Target, a glycosyltransferase family 2 protein from Bacillota: MSKVSIIVPIYKVENFLGRCINSIVNQSYKNLEIILVDDGSPDKCGVMIDEYKKSDSRIISLHKKNGGLSDARNYGMKYVTGEYVFFLDSDDYIELDTIEYLVENIKKTMLT

Starting nanobody, numbered sequentially along the chain: EVQLVESGGGLVQAGGSLRLSCVASGITISINLMAWYRQPPGNERDWVATILFDRINYADSVKGRFTVSRDNAKNTLYLQMNSLEPEDTATYYCWDVNDNIWGQGTLVTVSS

The predicted pose of the binder on its target:
Amino acid sequence: MSKVSIIVPIYKVENFLGRCINSIVNQSYKNLEIILVDDGSPDKCGVMIDEYKKSDSRIISLHKKNGGLSDARNYGMKYVTGEYVFFLDSDDYIELDTIEYLVENIKKTMLT
Amino acid sequence: EVQLVESGGGLVQAGGSLRLSCVASGITISINLMAWYRQPPGNERDWVATILFDRINYADSVKGRFTVSRDNAKNTLYLQMNSLEPEDTATYYCWDVNDNIWGQGTLVTVSS
């Protein structure tokens, strides 16, 4: 089973972050590397991602000085070990089978 | 109004058991990241356990002796503490991480 790395850049989203991370943790596709990048958030996001790391061993919690969305994504890329990389906005969430579906479609396309 | 209220603390002899309750009001805890923390006298607050969906994790110092459970119908989180030792003496807190709400705490004293 291919490992999928999910990078989530995080800044000032404490009211949305919970549903985002919960949707990733609860995916039907289990072989995940969950890279949460706190981009120097001034709210509770930094504390939240460290607590989430205690609940799920697939989570990597990272903290950096604020540098914007692209900088946070690039920072997360340094920690990727998965065969596929997926970016998710921290104020969004995904359906239970989203990663499973994406992996299936990538493999079908690559076998042509 | 949003509250977490712990109860069930008290004085117990070493080797004894206690069950702590954390009753939530104004929020639904079944989908949130919930944690138990404890603060020994004169020390900082220490992580005890987390629960997120069916994922339950414990600190090494309590693993095998403490059990977290949740009754979604009563909106209540429990901490069953068995084989208590004097070093378990602390004020115990529940924490709703997603909403960043702490209870007031309940004191557990374990006598030798």

Every structure and outcome described here was computed rather than measured.

## Variant 1: V97L

Binder V97, in CDR3, lay against target M48 and E51. V97L was expected to weaken binding greatly. The variant had no reliable placement on the target, perhaps because leucine reaches too far for a space suited to compact valine.

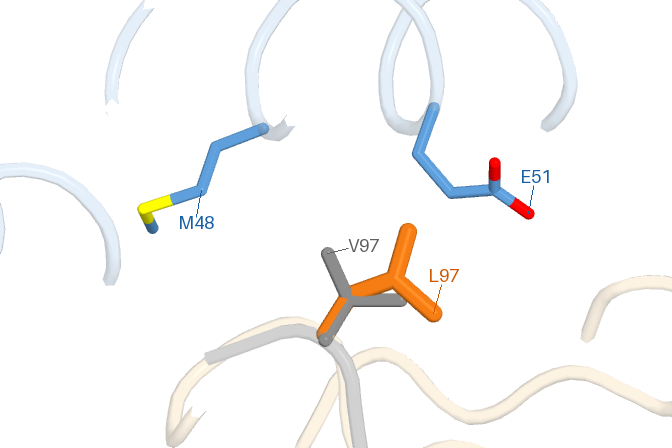
V97L laid onto the earlier design's pose near target M48 and E51, with the old side chain gray, the new one orange and target residues blue. Dashes in these pictures mark polar contacts in a single prediction; the discussion ignores those that don't recur across predictions.

## Variant 2: L52M/F53W

In CDR2, L52 contacted target V25 and Y52, and F53 rested against target N22 and N26. Predicted binding by L52M/F53W trailed far behind that of the reference, still the starting design. No convincing complex emerged. Either flexible methionine or bulky tryptophan could have spoiled the fit.

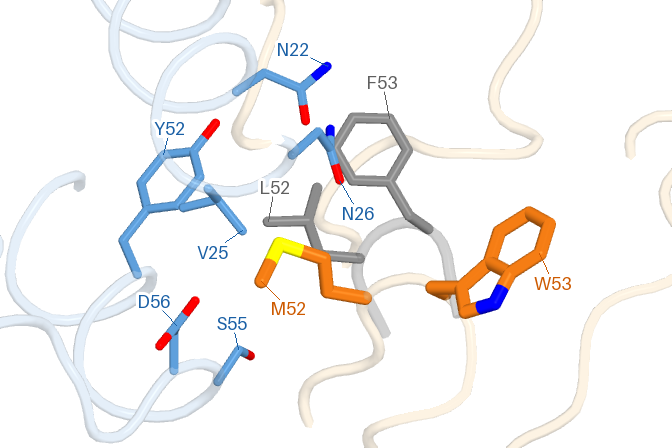
L52M/F53W with target N22, V25, N26 and Y52.

## Variant 3: L52F/N100D

L52 sat against target V25 and Y52, while N100 in CDR3 touched target K44. With L52F/N100D, the binder was predicted to grip the target much worse. Its pose was uncertain. Aspartate might have complemented the lysine and phenylalanine might have crowded its neighbors, but their effects could not be separated.

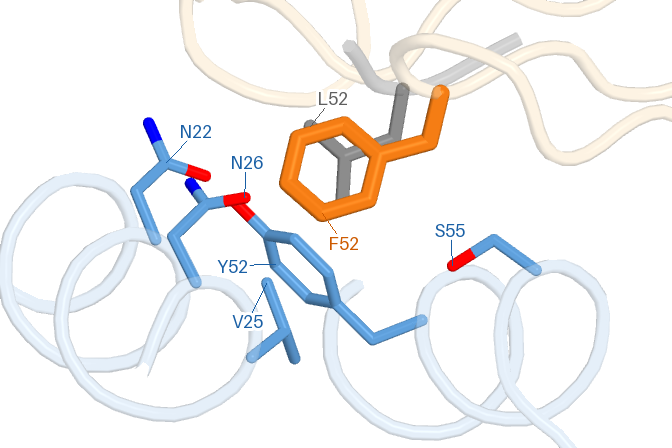
L52F with target V25, Y52 and neighboring residues.

## Variant 4: L33M

L33, in CDR1, nestled against target E51 and Y52. The complex bearing L33M was predicted to be far looser than the reference. The binder found no dependable orientation. Methionine is also hydrophobic, so leucine's branched shape probably mattered.

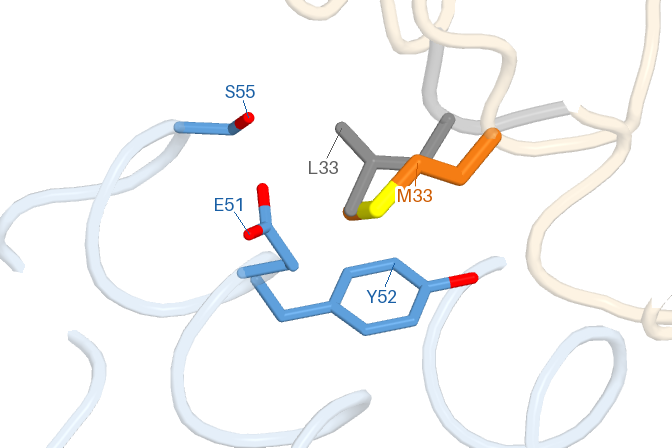
L33M with target E51, Y52 and S55.

## Variant 5: F53A

The ring of binder F53 covered target N22 and N26. F53A was predicted to reduce affinity sharply relative to the reference. A53 made no lasting contact, suggesting that the ring supplied useful packing even against these polar residues.

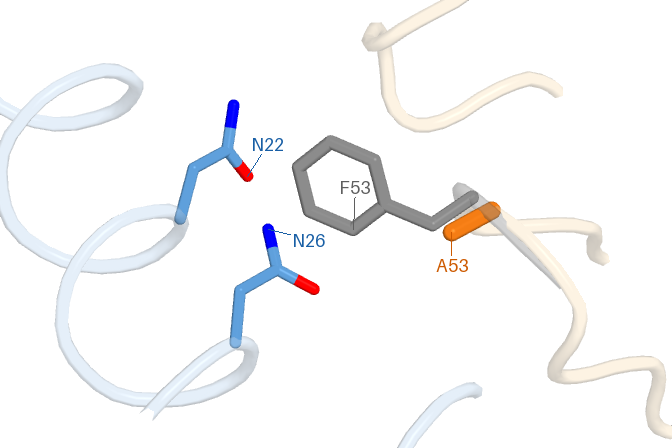
F53A with target N22 and N26.

## Variant 6: N100G

Binder N100 leaned on target K44. Owing to N100G, the modelled complex strengthened, and this variant became the reference. G100 only grazed K44, so added contact there did not explain the gain. Glycine may have let CDR3 settle more comfortably.

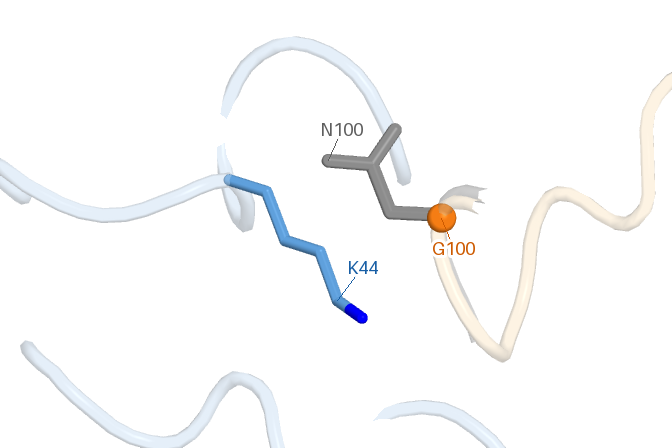
N100G with target K44.

## Variant 7: I31D/I56T

I31 in CDR1 hydrogen-bonded through its backbone to target N22, and I56 in CDR2 had no consistent contact. I31D/I56T was expected to improve binding, and both mutations were carried forward.

D31 kept the backbone bond and T56 stayed off the target. Binder T50 gained contact with target S55, while binder N57 lost its hydrogen bond to that serine's backbone. Replacing two apparently exposed hydrophobic side chains may have helped, but the contacts offered no clear explanation.

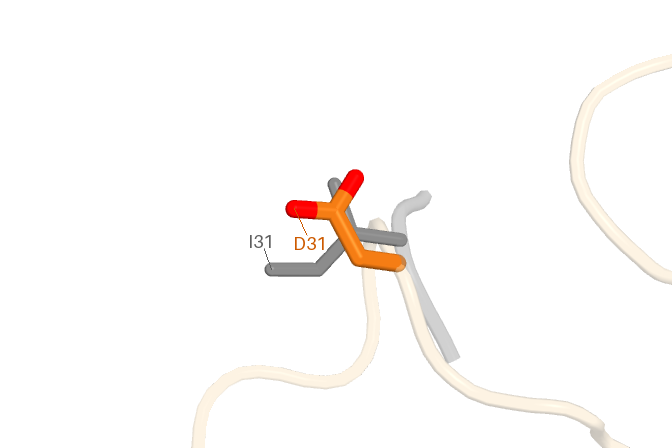
I31D, with no target residue close enough to be drawn.

## Variant 8: L33K

Binder L33 lay against target E51 and Y52. Predicted binding by L33K fell far short of the reference. No trustworthy pose remained. Although lysine could in principle pair with E51, a long, charged side chain seemed a poor substitute for leucine's packing.

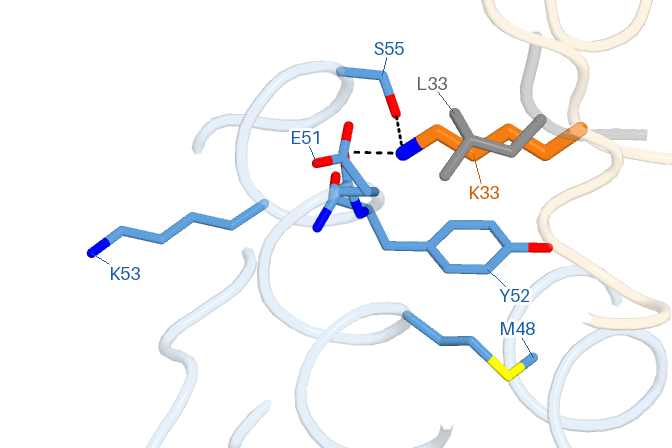
L33K with target M48, E51, Y52 and S55.

## Variant 9: D54S

D54, in CDR2, had no persistent contact with the target. With D54S, the binder was predicted to grip about as well as the reference, which was retained. The serine also stayed clear of the target, so the charge here probably mattered little.

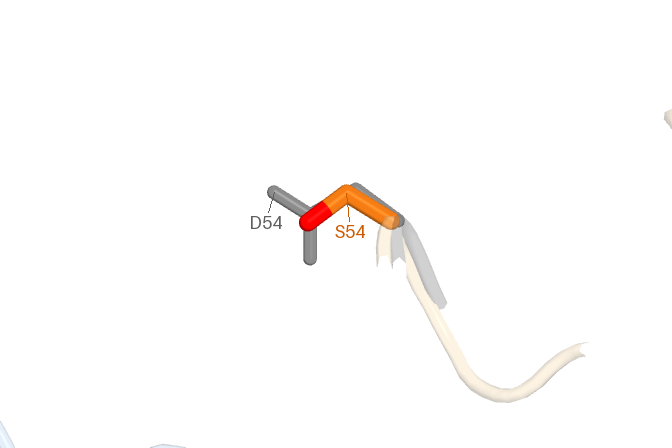
D54S, with no target residue near enough to be drawn.

## Variant 10: A35P/W95N

Binder A35 brushed target E51, and W95 in CDR3 lay across target V47 and E51. The complex bearing A35P/W95N was predicted to be looser than the reference.

P35 still brushed E51, but N95 made no stable contact. Binder N98 gained contact with target M48, and binder R55 lost the contact it had by then made with target V25. Losing the broad indole surface was a plausible cause, though proline could also have disturbed the backbone.

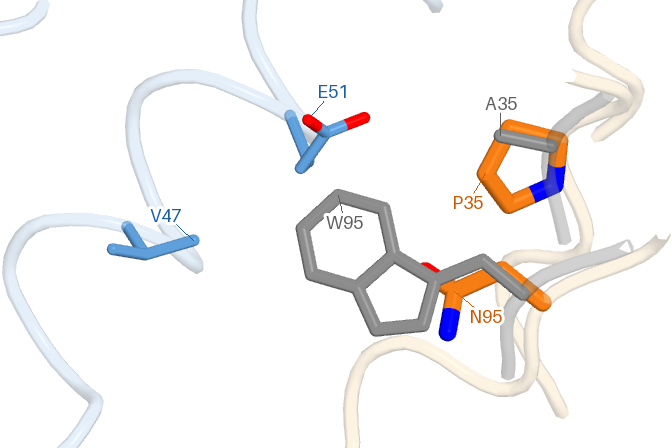
A35P/W95N with target V47 and E51.

## Variant 11: A35P/V97I

Binder A35 lay at the edge of target E51, and V97 met target M48 and E51. A35P/V97I was predicted to lower affinity relative to the reference.

Both positions kept their contacts, but binder R55 again lost target V25. That repeat cast suspicion on the shared proline, which cannot donate a backbone hydrogen bond, although it was never tested alone.

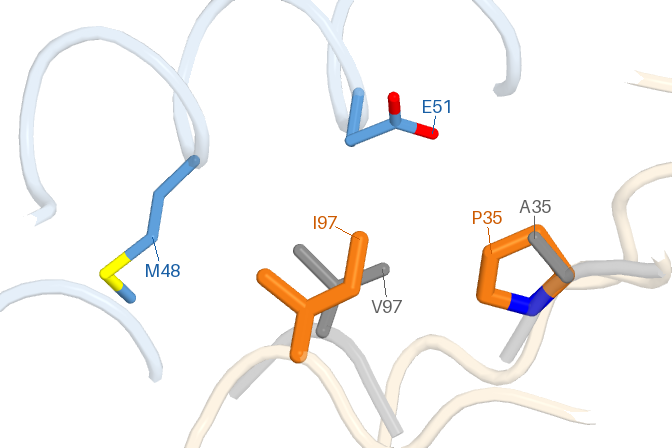
A35P/V97I with target M48 and E51.

## Variant 12: R55Q

R55, in CDR2, rested on target V25 and D56 and formed a salt bridge with D56, despite lying near the positive target R58. Owing to R55Q, the modelled complex weakened.

Q55 only skimmed target V25, S55 and D56, while binder T50 gained contact with target E51. Arginine's salt bridge and packing apparently outweighed any repulsion from R58.

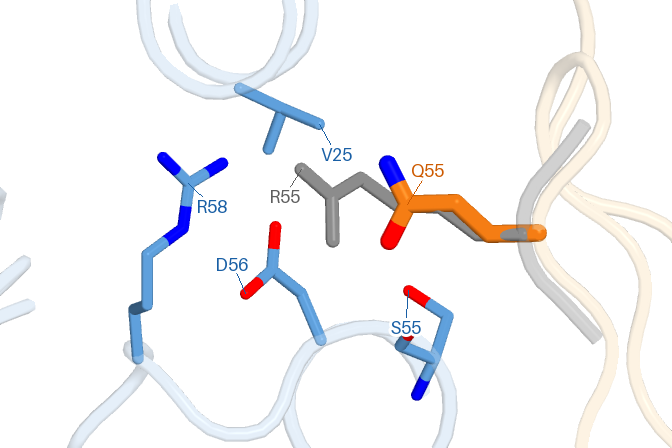
R55Q with target V25, S55, D56 and R58.

## Variant 13: L33F/N98D

Binder L33 contacted target E51 and Y52. N98, in CDR3, hydrogen-bonded to target Y52 and made a backbone hydrogen bond with target K44. L33F/N98D was expected to weaken binding severely.

The variant could not be placed with confidence. The ring may have been too large, or aspartate may have been unfavorable near the acidic E51.

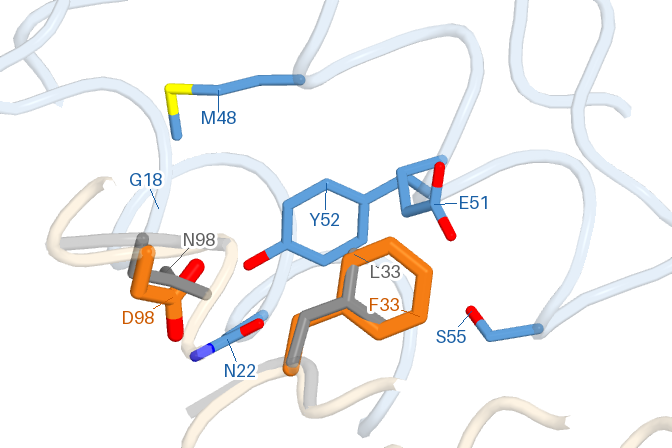
L33F/N98D laid onto the earlier design's pose near target M48, E51 and Y52.

## Variant 14: D31E/T50I

Binder D31 held the backbone bond to target N22, and T50 in CDR2 touched target S55. Predicted binding by D31E/T50I surpassed that of the reference, and both mutations were kept.

E31 preserved the backbone bond, while I50 spanned target E51, K54 and S55. Isoleucine could plausibly cover the aliphatic stems of the two charged residues, although its contribution was not isolated from that of D31E.

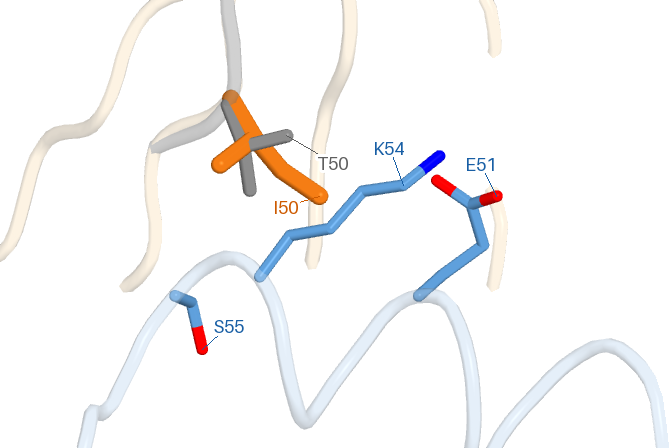
T50I with target E51, K54 and S55.

## Variant 15: I50T/L52F

Binder I50 contacted target E51, K54 and S55, and L52 contacted target V25, Y52 and S55. With I50T/L52F, the binder was predicted to grip the target far worse.

No well-defined complex formed in the model. Threonine had supported a pose in earlier references, whereas both L52F variants lacked one, so crowding by phenylalanine was the likelier cause.

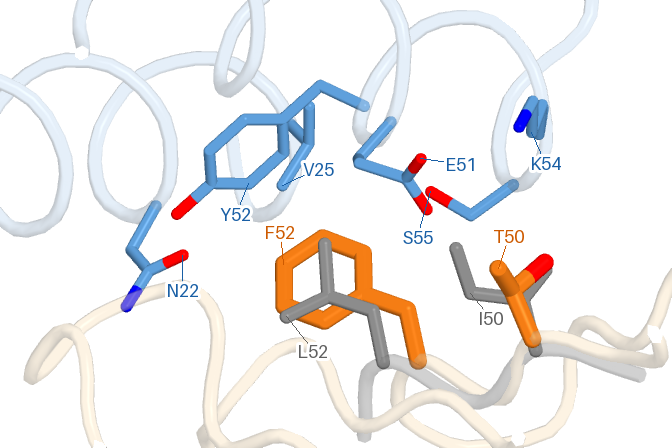
I50T/L52F with target V25, E51, Y52, K54 and S55.

## Variant 16: L33M/W95R

Binder L33 adjoined target E51 and Y52, and W95 covered target V47 and E51. The complex bearing L33M/W95R was predicted to be much looser than the reference.

M33 kept leucine's partners, R95 formed a salt bridge with E51, and binder F53 reached target V25. However, binder Y37 lost its hydrogen bond to target K54, V97 lost target M48, and N98 lost its backbone bond to target K44. The new charge pair apparently could not offset these losses, and L33M alone had already been very unfavorable.

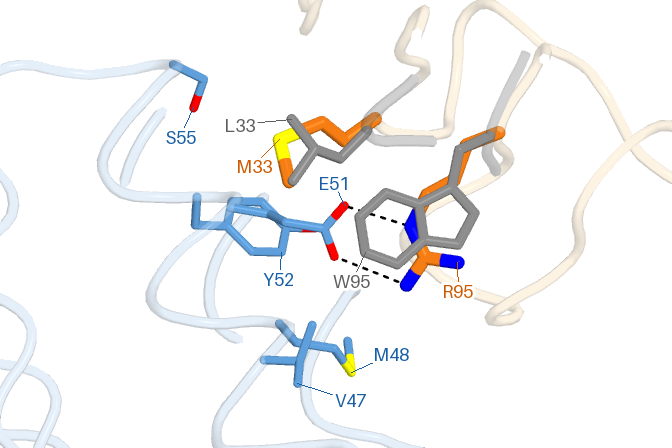
L33M/W95R with target V47, M48, E51 and Y52.

## Variant 17: E31N

Binder E31 was linked to target N22 by a backbone hydrogen bond. E31N was predicted to preserve affinity, and the reference stayed unchanged. N31 made the same bond, as isoleucine and aspartate had, suggesting that this contact depended little on the side chain.

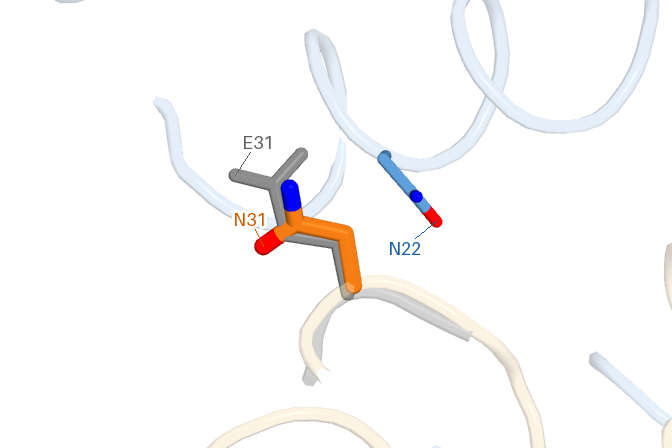
E31N with target N22.

## Variant 18: N57L

In the reference, N57 of CDR2 hydrogen-bonded to the backbone of target K54. Owing to N57L, the modelled complex weakened drastically. Its arrangement became uncertain, probably because leucine, though similar in size, cannot satisfy a polar backbone group.

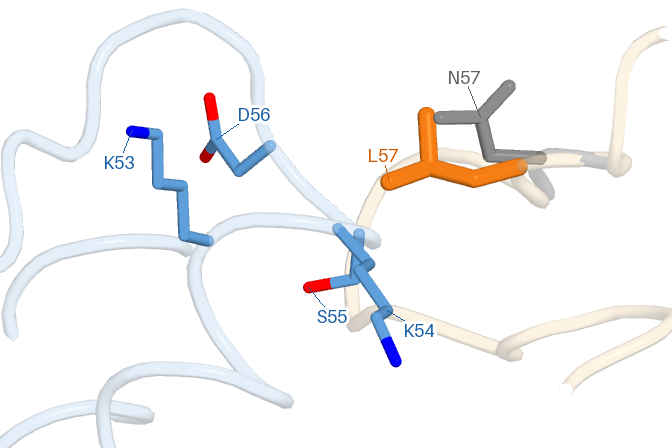
N57L laid onto the earlier design's pose near target K53, K54, S55 and D56.

## Variant 19: L33M/R55N

Binder L33 lay against target E51 and Y52, while R55 touched target V25 and paired with target D56. L33M/R55N was expected to weaken binding greatly.

M33 retained its neighbors, and N55 exchanged the salt bridge for hydrogen bonds to target D56 and the target S55 backbone. Binder F53 gained target V25, but in CDR3, W95 lost target V47, V97 lost target M48, and N98 lost its backbone bond to target K44. The last two losses also accompanied L33M/W95R, hinting that methionine displaced CDR3, although R55N may have contributed.

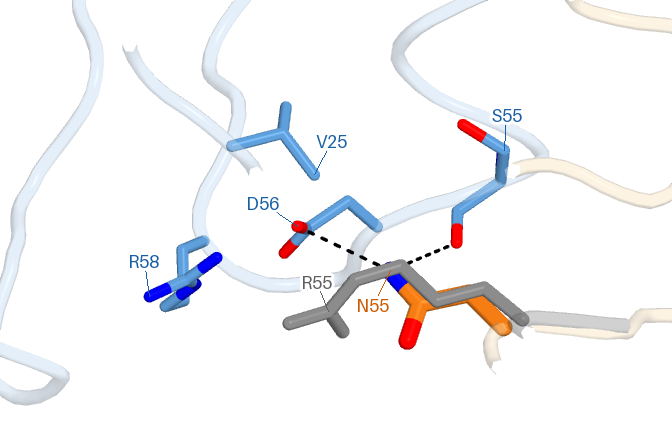
R55N with target V25, S55, D56 and R58.

## Final design and what the predictions favor

The best design was variant 14, carrying I31E/T50I/I56T/N100G. Its interface was modelled with confidence, and it was predicted to bind far better than the starting nanobody.

Final sequence: EVQLVESGGGLVQAGGSLRLSCVASGITISENLMAWYRQPPGNERDWVAIILFDRTNYADSVKGRFTVSRDNAKNTLYLQMNSLEPEDTATYYCWDVNDGIWGQGTLVTVSS

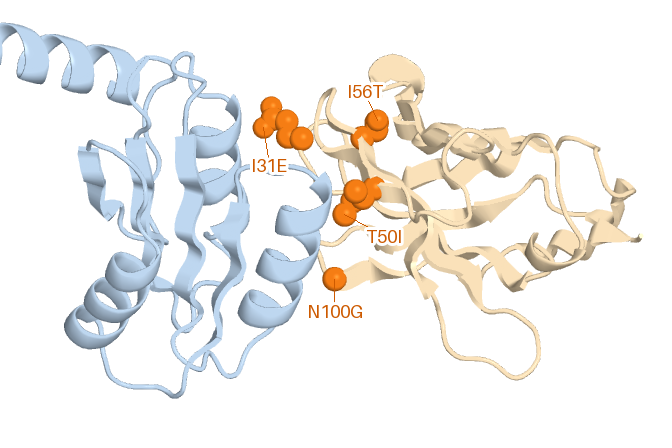
The final complex, with the target pale blue, the binder pale orange and side chains that differ from the start as orange spheres.

The predictions favored close packing along the target helix bearing V47, M48, E51, Y52, K54 and S55. On the binder, this meant branched aliphatic residues of the appropriate size (L33, I50, L52 and V97) and a broad aromatic at W95. F53 supplied another ring against target N22 and N26. Framework W47 lay against target K54 and Y37 hydrogen-bonded to target E51 and K54, though neither was varied.

The favored polar contacts were binder R55 paired with target D56, N57 bonded to the target backbone, and N98 bonded to target K44 and Y52. Glycine was preferred to asparagine at binder position 100, while positions 31 and 54 tolerated the polar exchanges tested singly.

The predictions argued against lengthening L33 or V97, shrinking F53, neutralizing R55 or making N57 hydrophobic. Less certainly, since they appeared only in pairs, they disfavored phenylalanine at 52, proline at 35 and replacing W95. The binder's packed residues were best left intact even where a charged replacement could reach target E51.